The target is a bacterial RelE/ParE family toxin from a type II toxin-antitoxin system: MRIFKTRHFQRWVRKTALSDAALRKAVQEMTAGLIDTDLGGGVVKKRIGLAGRGKRGGARTLVATNKGNRWFFLFGFEKSERDNIGGDELQALQAYAADLLLLSAAHLDAAVADGALLEITDD

The starting binder is a nanobody (VHH): QVQLVESGGGLVQAGGSLRLSCAASGRTFSVLVMGWFRQAPGKEREFVAAIFLRSGTTYYADSVKGRFTISRDNAKNTVYLQMNSLKPEDTAVYYCAAQGNSFVSVLGPEGYDYWGQGTQVTVSS

This is the structural model for those sequences.
Amino acid sequence: MRIFKTRHFQRWVRKTALSDAALRKAVQEMTAGLIDTDLGGGVVKKRIGLAGRGKRGGARTLVATNKGNRWFFLFGFEKSERDNIGGDELQALQAYAADLLLLSAAHLDAAVADGALLEITDD
Amino acid sequence: QVQLVESGGGLVQAGGSLRLSCAASGRTFSVLVMGWFRQAPGKEREFVAAIFLRSGTTYYADSVKGRFTISRDNAKNTVYLQMNSLKPEDTAVYYCAAQGNSFVSVLGPEGYDYWGQGTQVTVSS
């Protein structure tokens, strides 16, 4: 099982209290079926609580996944930043998910080596 | 780092056709999306079409749907914009653009990391 962040997600998440460990735990929960919304097209929504904010003030993450061996954090936002995503944004995320989920292991390794994707590893 | 080179612009009469090409070079394996934007004098740059290079998923602005077709040739690292039934309103500089993994917006120019120099398309009445 491999877990990734896009550079866009990394720029956002670095401004939050979310760690790679919290993101790994969110993926473990999602593999157990704890997904807040399945948006279709390989995109799921997962809420992750933030310190000092209630559930309503926590982070929302959008993740590309085949619900198995591939998990890509694409986009994150707090409720204070926006309420939701629009229909055209969702279509774009689903297209990104389709492309990312077609990448071979060799392409993923190259993308990590180039810094285009950031891999979340154990420990 | 990716370089984009457009070609195929020119002068064409209304109702005519034109095909634009955009060749990508450099570290192209990291490019997920290629697309076309256009800018008429005094207007903001506007989205025309985009294609996701691996899935082939396409997007079009409403103003060009049914007339323009974006396509790809991954072996040549090239995308094409076939423009049919051209109108004077299509007159603009057309820019090729490419996305790595840096942004999720397909429709806005802020989502694109790399840009070509532009090619002029002029549609006469």

The site is mostly helical. It centres on the target's stretch from Ala92 to Leu103, which presents aromatic Tyr96, acidic Asp99 and several leucines. Target residues His107 to Leu117 extend this surface, and Thr6, Arg7, His8, Arg11 and Phe75 border it. All three binder loops, CDR1 to CDR3, make contact.

Residues are numbered sequentially along each chain, without an antibody scheme. Every structure and every effect on binding described here is computed, and none is measured.

## Trial 1: R54Q+F103I

R54Q+F103I ranks about level with the starting design, which remains the running best. In CDR2, Gln54 keeps the arginine's contacts with target Asp99 and Leu103 and adds Leu102. In CDR3, Phe103 lies against target His8 and makes a backbone hydrogen bond to Tyr96, whereas Ile103 rests on Thr6 and Tyr96. Binder Tyr59 loses some contact. The two changes could each be neutral, or they could cancel.

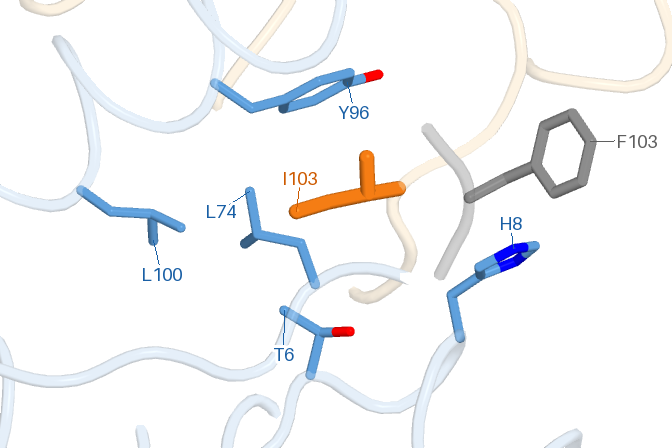
F103I, with the old side chain in gray, the new one in orange, and target residues including Thr6, His8 and Tyr96 in blue. Each close-up shows one of several predicted models, with close polar atoms joined by dashes; the text follows the consensus of the predictions, so the two can differ.

## Trial 2: S30K+V33T+T57S

S30K+V33T+T57S scores below the running best. Beforehand, binder Ser30 grazes target Ala116, Val33 sits on target Tyr96, and Thr57 on target Ala95. The variant cannot be placed reliably, so its contacts are unknown. Both V33T and T57S give up a methyl group, which may matter beside nonpolar surfaces.

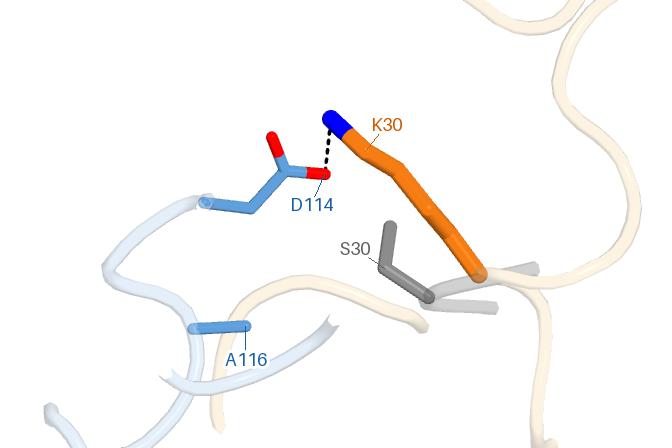
S30K, shown with target Asp114 and Ala116.

## Trial 3: R54P+V106Q

R54P+V106Q comes out behind in the prediction. Binder Arg54 makes a backbone hydrogen bond to target Asp99, while Val106 only brushes target Ala92 and Tyr96. Proline lacks an amide hydrogen and restricts the backbone, so it could disrupt that bond, but there is no dependable model of the variant to confirm this.

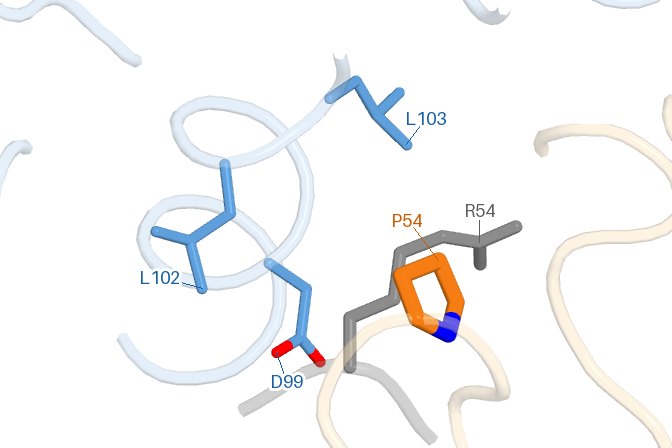
R54P beside target Asp99, Leu102 and Leu103.

## Trial 4: R54Q

R54Q ranks better and becomes the running best. Glutamine preserves the backbone bond to target Asp99 and the packing against Asp99 and Leu103, and it also reaches Leu102. An uncharged side chain may suit these leucines better than arginine does. Since the same change brings no net gain in trial 1, F103I probably offsets it there.

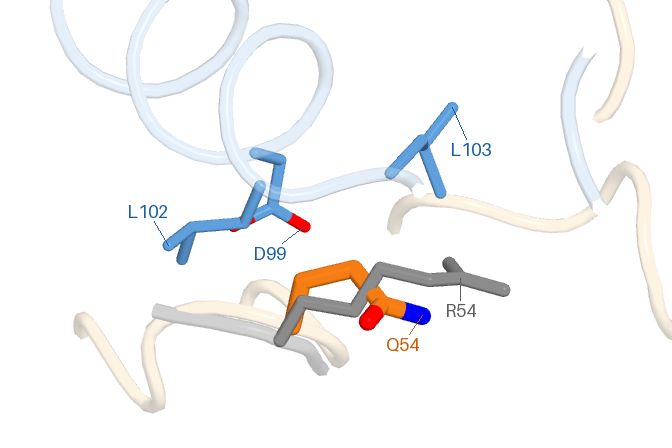
R54Q beside target Asp99, Leu102 and Leu103.

## Trial 5: F29L

F29L is predicted to be damaging and is dropped. In CDR1, Phe29 covers target Ala110 and Asp114, while leucine touches His107 and Ala110 and leaves Asp114. Binder Tyr59 also loses its hydrogen bond to the backbone of target Gln91. Hydrophobicity alone seems insufficient at position 29, where a broad ring may cover the helix better.

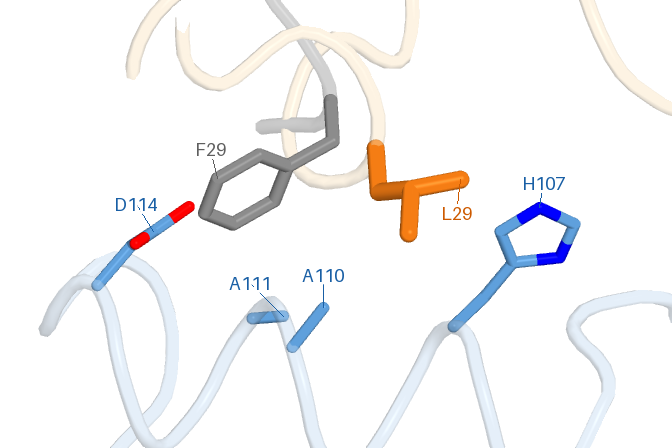
F29L with target His107, Ala110, Ala111 and Asp114.

## Trial 6: N101L+D113E

N101L+D113E comes out ahead in the prediction, and both changes carry forward. In the running best, CDR3 residue Asn101 lies against target Arg7. Leucine instead meets target Ala116 and Leu117 and makes a backbone hydrogen bond to Tyr96. Nearby, binder Phe103 trades target Thr6 for Phe75 and Ala92, although binder Val33 and Gln99 lose their contacts with Tyr96.

Binder position 113 has no stable partner before or after. The new nonpolar packing at 101 is therefore the likelier cause, though it is not tested alone.

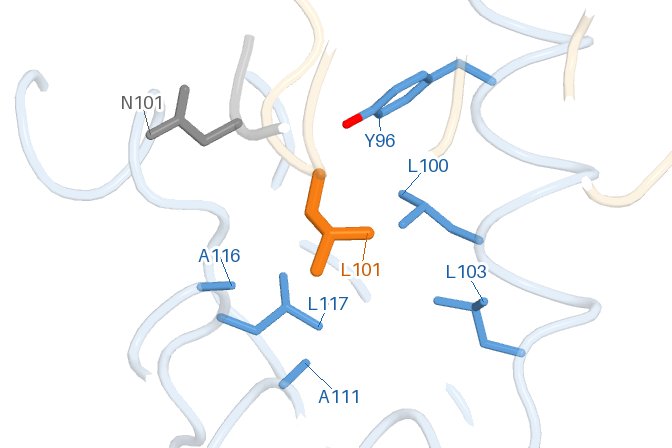
N101L, with the old binder laid onto the new pose, near target Tyr96, Ala116 and Leu117.

## Trial 7: L53V+Y59S+L101F

L53V+Y59S+L101F scores above the running best and replaces it. Phe101 retains the leucine's contacts and extends to target Leu100, Leu103 and Ala111. In CDR2, Val53 keeps the backbone bond to target Asp99, while Ser59 gives up the tyrosine's bond to target Gln91. A larger ring filling a hydrophobic pocket is a plausible explanation, but the gain belongs to the three changes together.

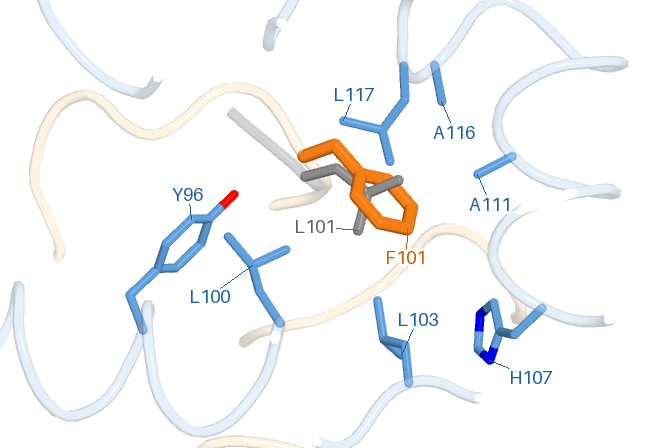
L101F among target Leu100, Leu103, Ala111, Ala116 and Leu117.

## Trial 8: S55N+F101Q

S55N+F101Q ranks far worse than the running best. No reliable pose emerges, so only the old contacts offer clues. Binder Ser55 bonds to target Asp99 through both backbone and side chain, a geometry that asparagine may not reproduce. Gln101 offers a polar amide to the nonpolar pocket that held phenylalanine. Either change could be costly.

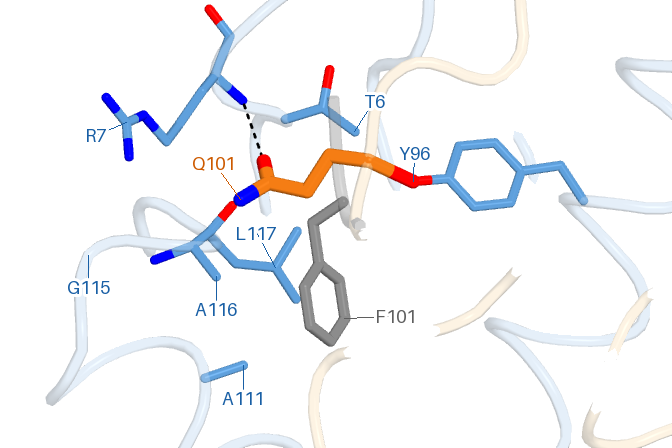
F101Q, shown with target Arg7, Tyr96, Ala116 and Leu117.

## Trial 9: F52L+F101A

With F52L+F101A, the design falls far behind in the prediction. Binder Phe52 in CDR2 spans target Ala95, Tyr96 and Asp99, and Phe101 occupies the leucine-lined pocket. The variant's placement is uncertain, but shrinking both side chains presumably removes much of that packing.

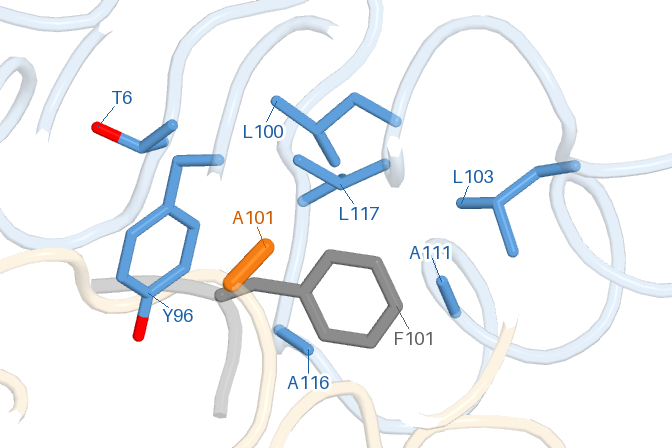
F101A with target Tyr96, Leu100, Leu103 and Leu117.

## Trial 10: F29Y+F52S+L107R

F29Y+F52S+L107R scores far below the running best. Tyr29 stays on target Ala110 and exchanges a backbone bond to His107 for a hydrogen bond to Asp114. Ser52 bonds to target Asp99 but loses the ring's packing on Ala95, Tyr96 and Asp99. Binder Leu107 in CDR3 scarcely reaches target Asp88, and arginine finds no steady partner. New hydrogen bonds apparently fail to repay the lost aromatic packing, though no change is isolated.

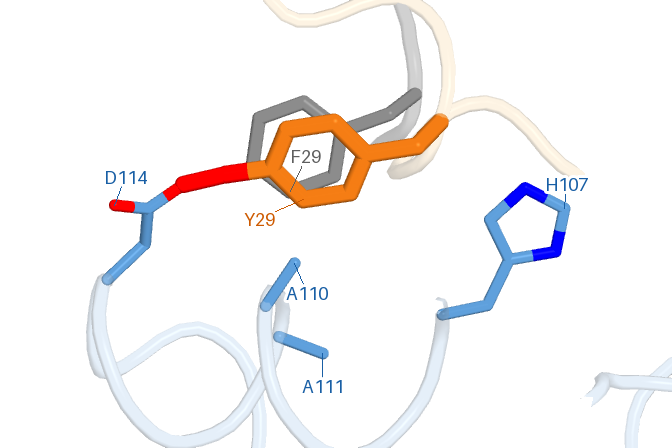
F29Y with target His107, Ala110, Ala111 and Asp114.

## Trial 11: F52E+S102A

F52E+S102A is predicted to be severely damaging. The variant has no trustworthy pose, but glutamate would put a negative charge where Phe52 touches acidic target Asp99. Binder Ser102 only skims target Arg7, His8, Arg11 and Tyr96, so repulsion and lost packing at position 52 are the stronger suspects.

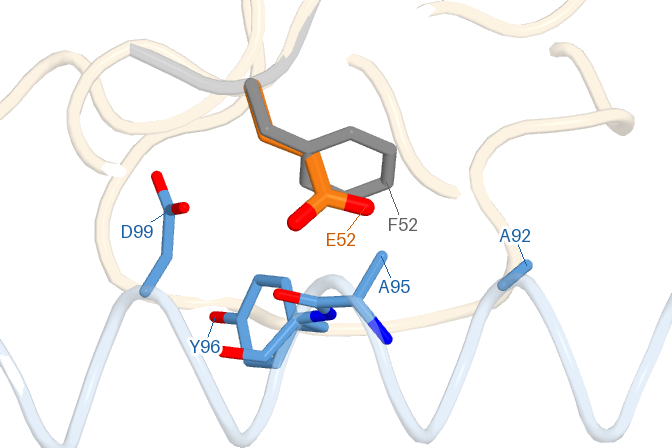
F52E, with the variant laid onto the earlier design's pose, beside target Ala92, Ala95, Tyr96 and Asp99.

## Trial 12: Q54Y+L107T

Q54Y+L107T is predicted to be advantageous and becomes the running best. Tyr54 keeps the glutamine's contacts with target Asp99, Leu102 and Leu103 and adds His107. Binder Phe29 also gains packing on that histidine, and Phe52 on target Ala92. Binder Thr107 loses the leucine's faint contact with target Asp88. A ring plausibly suits the leucine and histidine surface, although L107T may contribute indirectly.

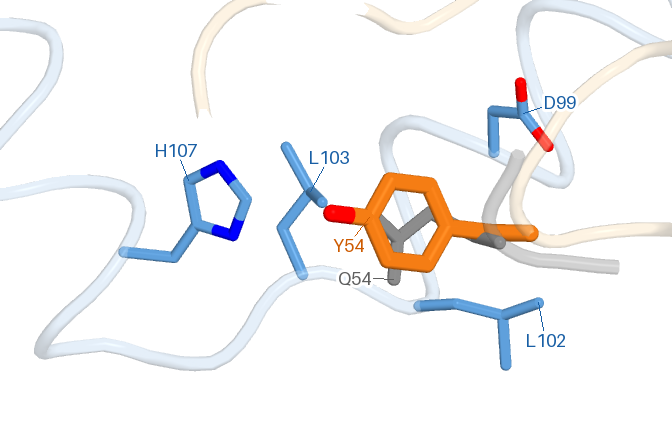
Q54Y beside target Asp99, Leu102, Leu103 and His107.

## Trial 13: V53L+Y54S+V104L

V53L+Y54S+V104L comes out far behind the running best in the prediction. Ser54 adds a hydrogen bond to target Asp99 but no longer reaches Leu103 or His107, and Leu53 loses the backbone bond to Asp99. Leu104 touches target His8 as valine does, while binder Phe103 loses target Phe75. As in trial 10, an added polar bond seems a poor exchange for packing.

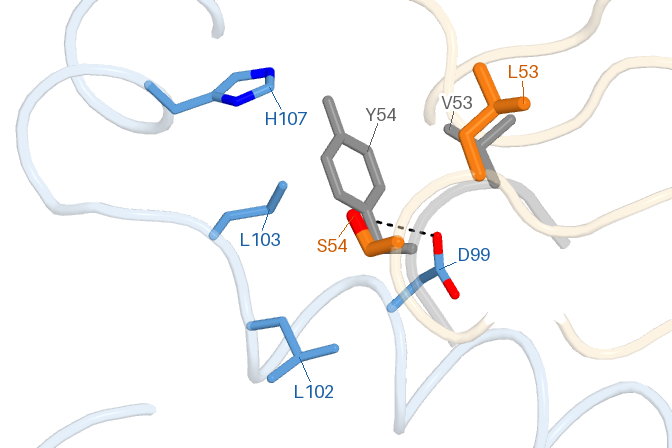
Y54S and V53L with target Asp99, Leu102, Leu103 and His107.

## Trial 14: F103W+V104F

F103W+V104F ranks much worse than the running best. Both enlarged CDR3 residues keep their target partners: Phe75, Ala92 and Tyr96 for position 103, and His8 for position 104. The contacts do not explain the drop, though crowding is one possibility.

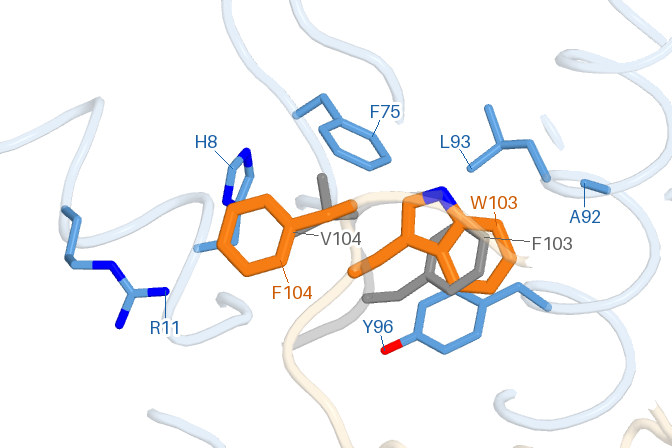
F103W and V104F with target His8, Phe75, Ala92 and Tyr96.

## Trial 15: L32M+Y54K+S102Q

For L32M+Y54K+S102Q, the predicted damage is large. In CDR1, Leu32 touches target Tyr96 and Leu103, while methionine leaves Tyr96 and adds Asp99 and Leu100. Lys54 loses the tyrosine's contacts with target Leu102 and His107. Gln102 improves on serine's glancing contacts by lying against target Arg7 and bonding to Arg11, but binder Gly100 loses its backbone bond to target Tyr96. Losses at the centre of the site may outweigh gains at its edge.

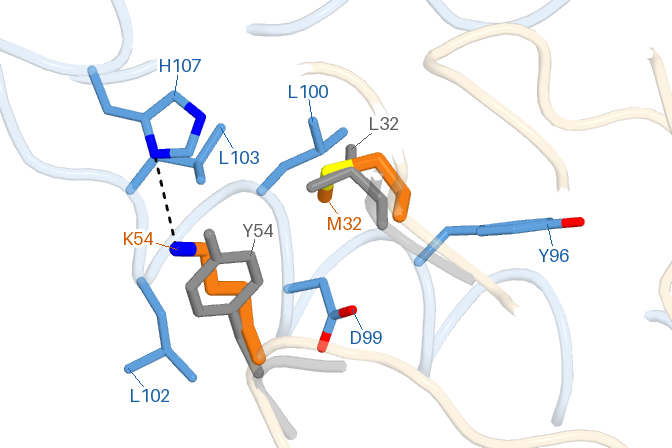
Y54K and L32M with target Tyr96, Asp99, Leu102, Leu103 and His107.

## Trial 16: L32I+T57V+F103L

L32I+T57V+F103L scores far below the running best, which stays in place. Ile32 trades target Leu103 for Asp99, and Val57 keeps the threonine's contact with target Ala95. Leucine at binder position 103 retains target Tyr96 and gains Leu93, but loses Phe75 and Ala92. Binder Val33 and Gly100 also disengage from Tyr96. Poorer packing around that tyrosine is a reasonable inference, with no single change clearly responsible.

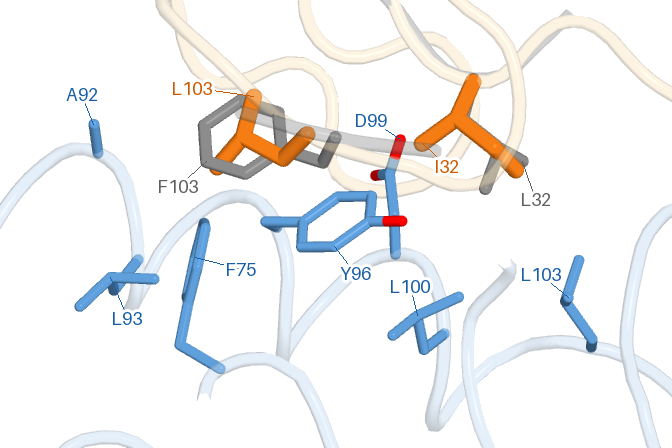
F103L and L32I with target Phe75, Ala92, Leu93, Tyr96, Asp99 and Leu103.

## What the predictions favor

The overall best is the design from trial 12: QVQLVESGGGLVQAGGSLRLSCAASGRTFSVLVMGWFRQAPGKEREFVAAIFVYSGTTSYADSVKGRFTISRDNAKNTVYLQMNSLKPEDTAVYYCAAQGFSFVSVTGPEGYEYWGQGTQVTVSS

It carries L53V+R54Y+Y59S+N101F+L107T+D113E, ranks far better than the start, and has a confidently predicted interface.

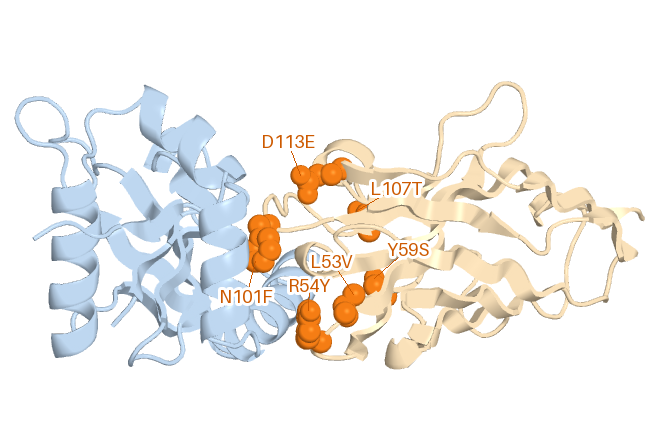
The whole final complex, with the target in pale blue, the binder in pale orange, and side chains that differ from the start as orange spheres.

The predictions favor aromatic side chains spread across this target's nonpolar patches. Binder Phe101 fills the pocket formed by target Leu100, Leu103, Ala111, Ala116 and Leu117. Binder Phe52 and Phe103 pack around target Tyr96, supported by Leu32, Val33 and the Gly100 backbone. Binder Tyr54 covers target Leu102, Leu103 and His107, and Phe29 lies along the helix bearing target Ala110 and Asp114. Only positions 29 and 54 are tested by single changes, so most of these preferences are inferred from combinations.

The favored polar contacts centre on target Asp99, which bonds to the binder backbone at positions 53 to 55 and to the small Ser55 side chain. At the edges of the final model, binder Arg27 forms a salt bridge with target Asp114, and binder Glu113 forms one with target Arg7.

The predictions argue against leucine at binder position 29, smaller or acidic residues at 52, small or polar residues at 101, and proline, serine or a positive charge at 54. They also disfavor aliphatic replacements for Phe103 and added bulk at 103 and 104 together. Above all, they favor keeping well-fitted rings over trading them for extra hydrogen bonds.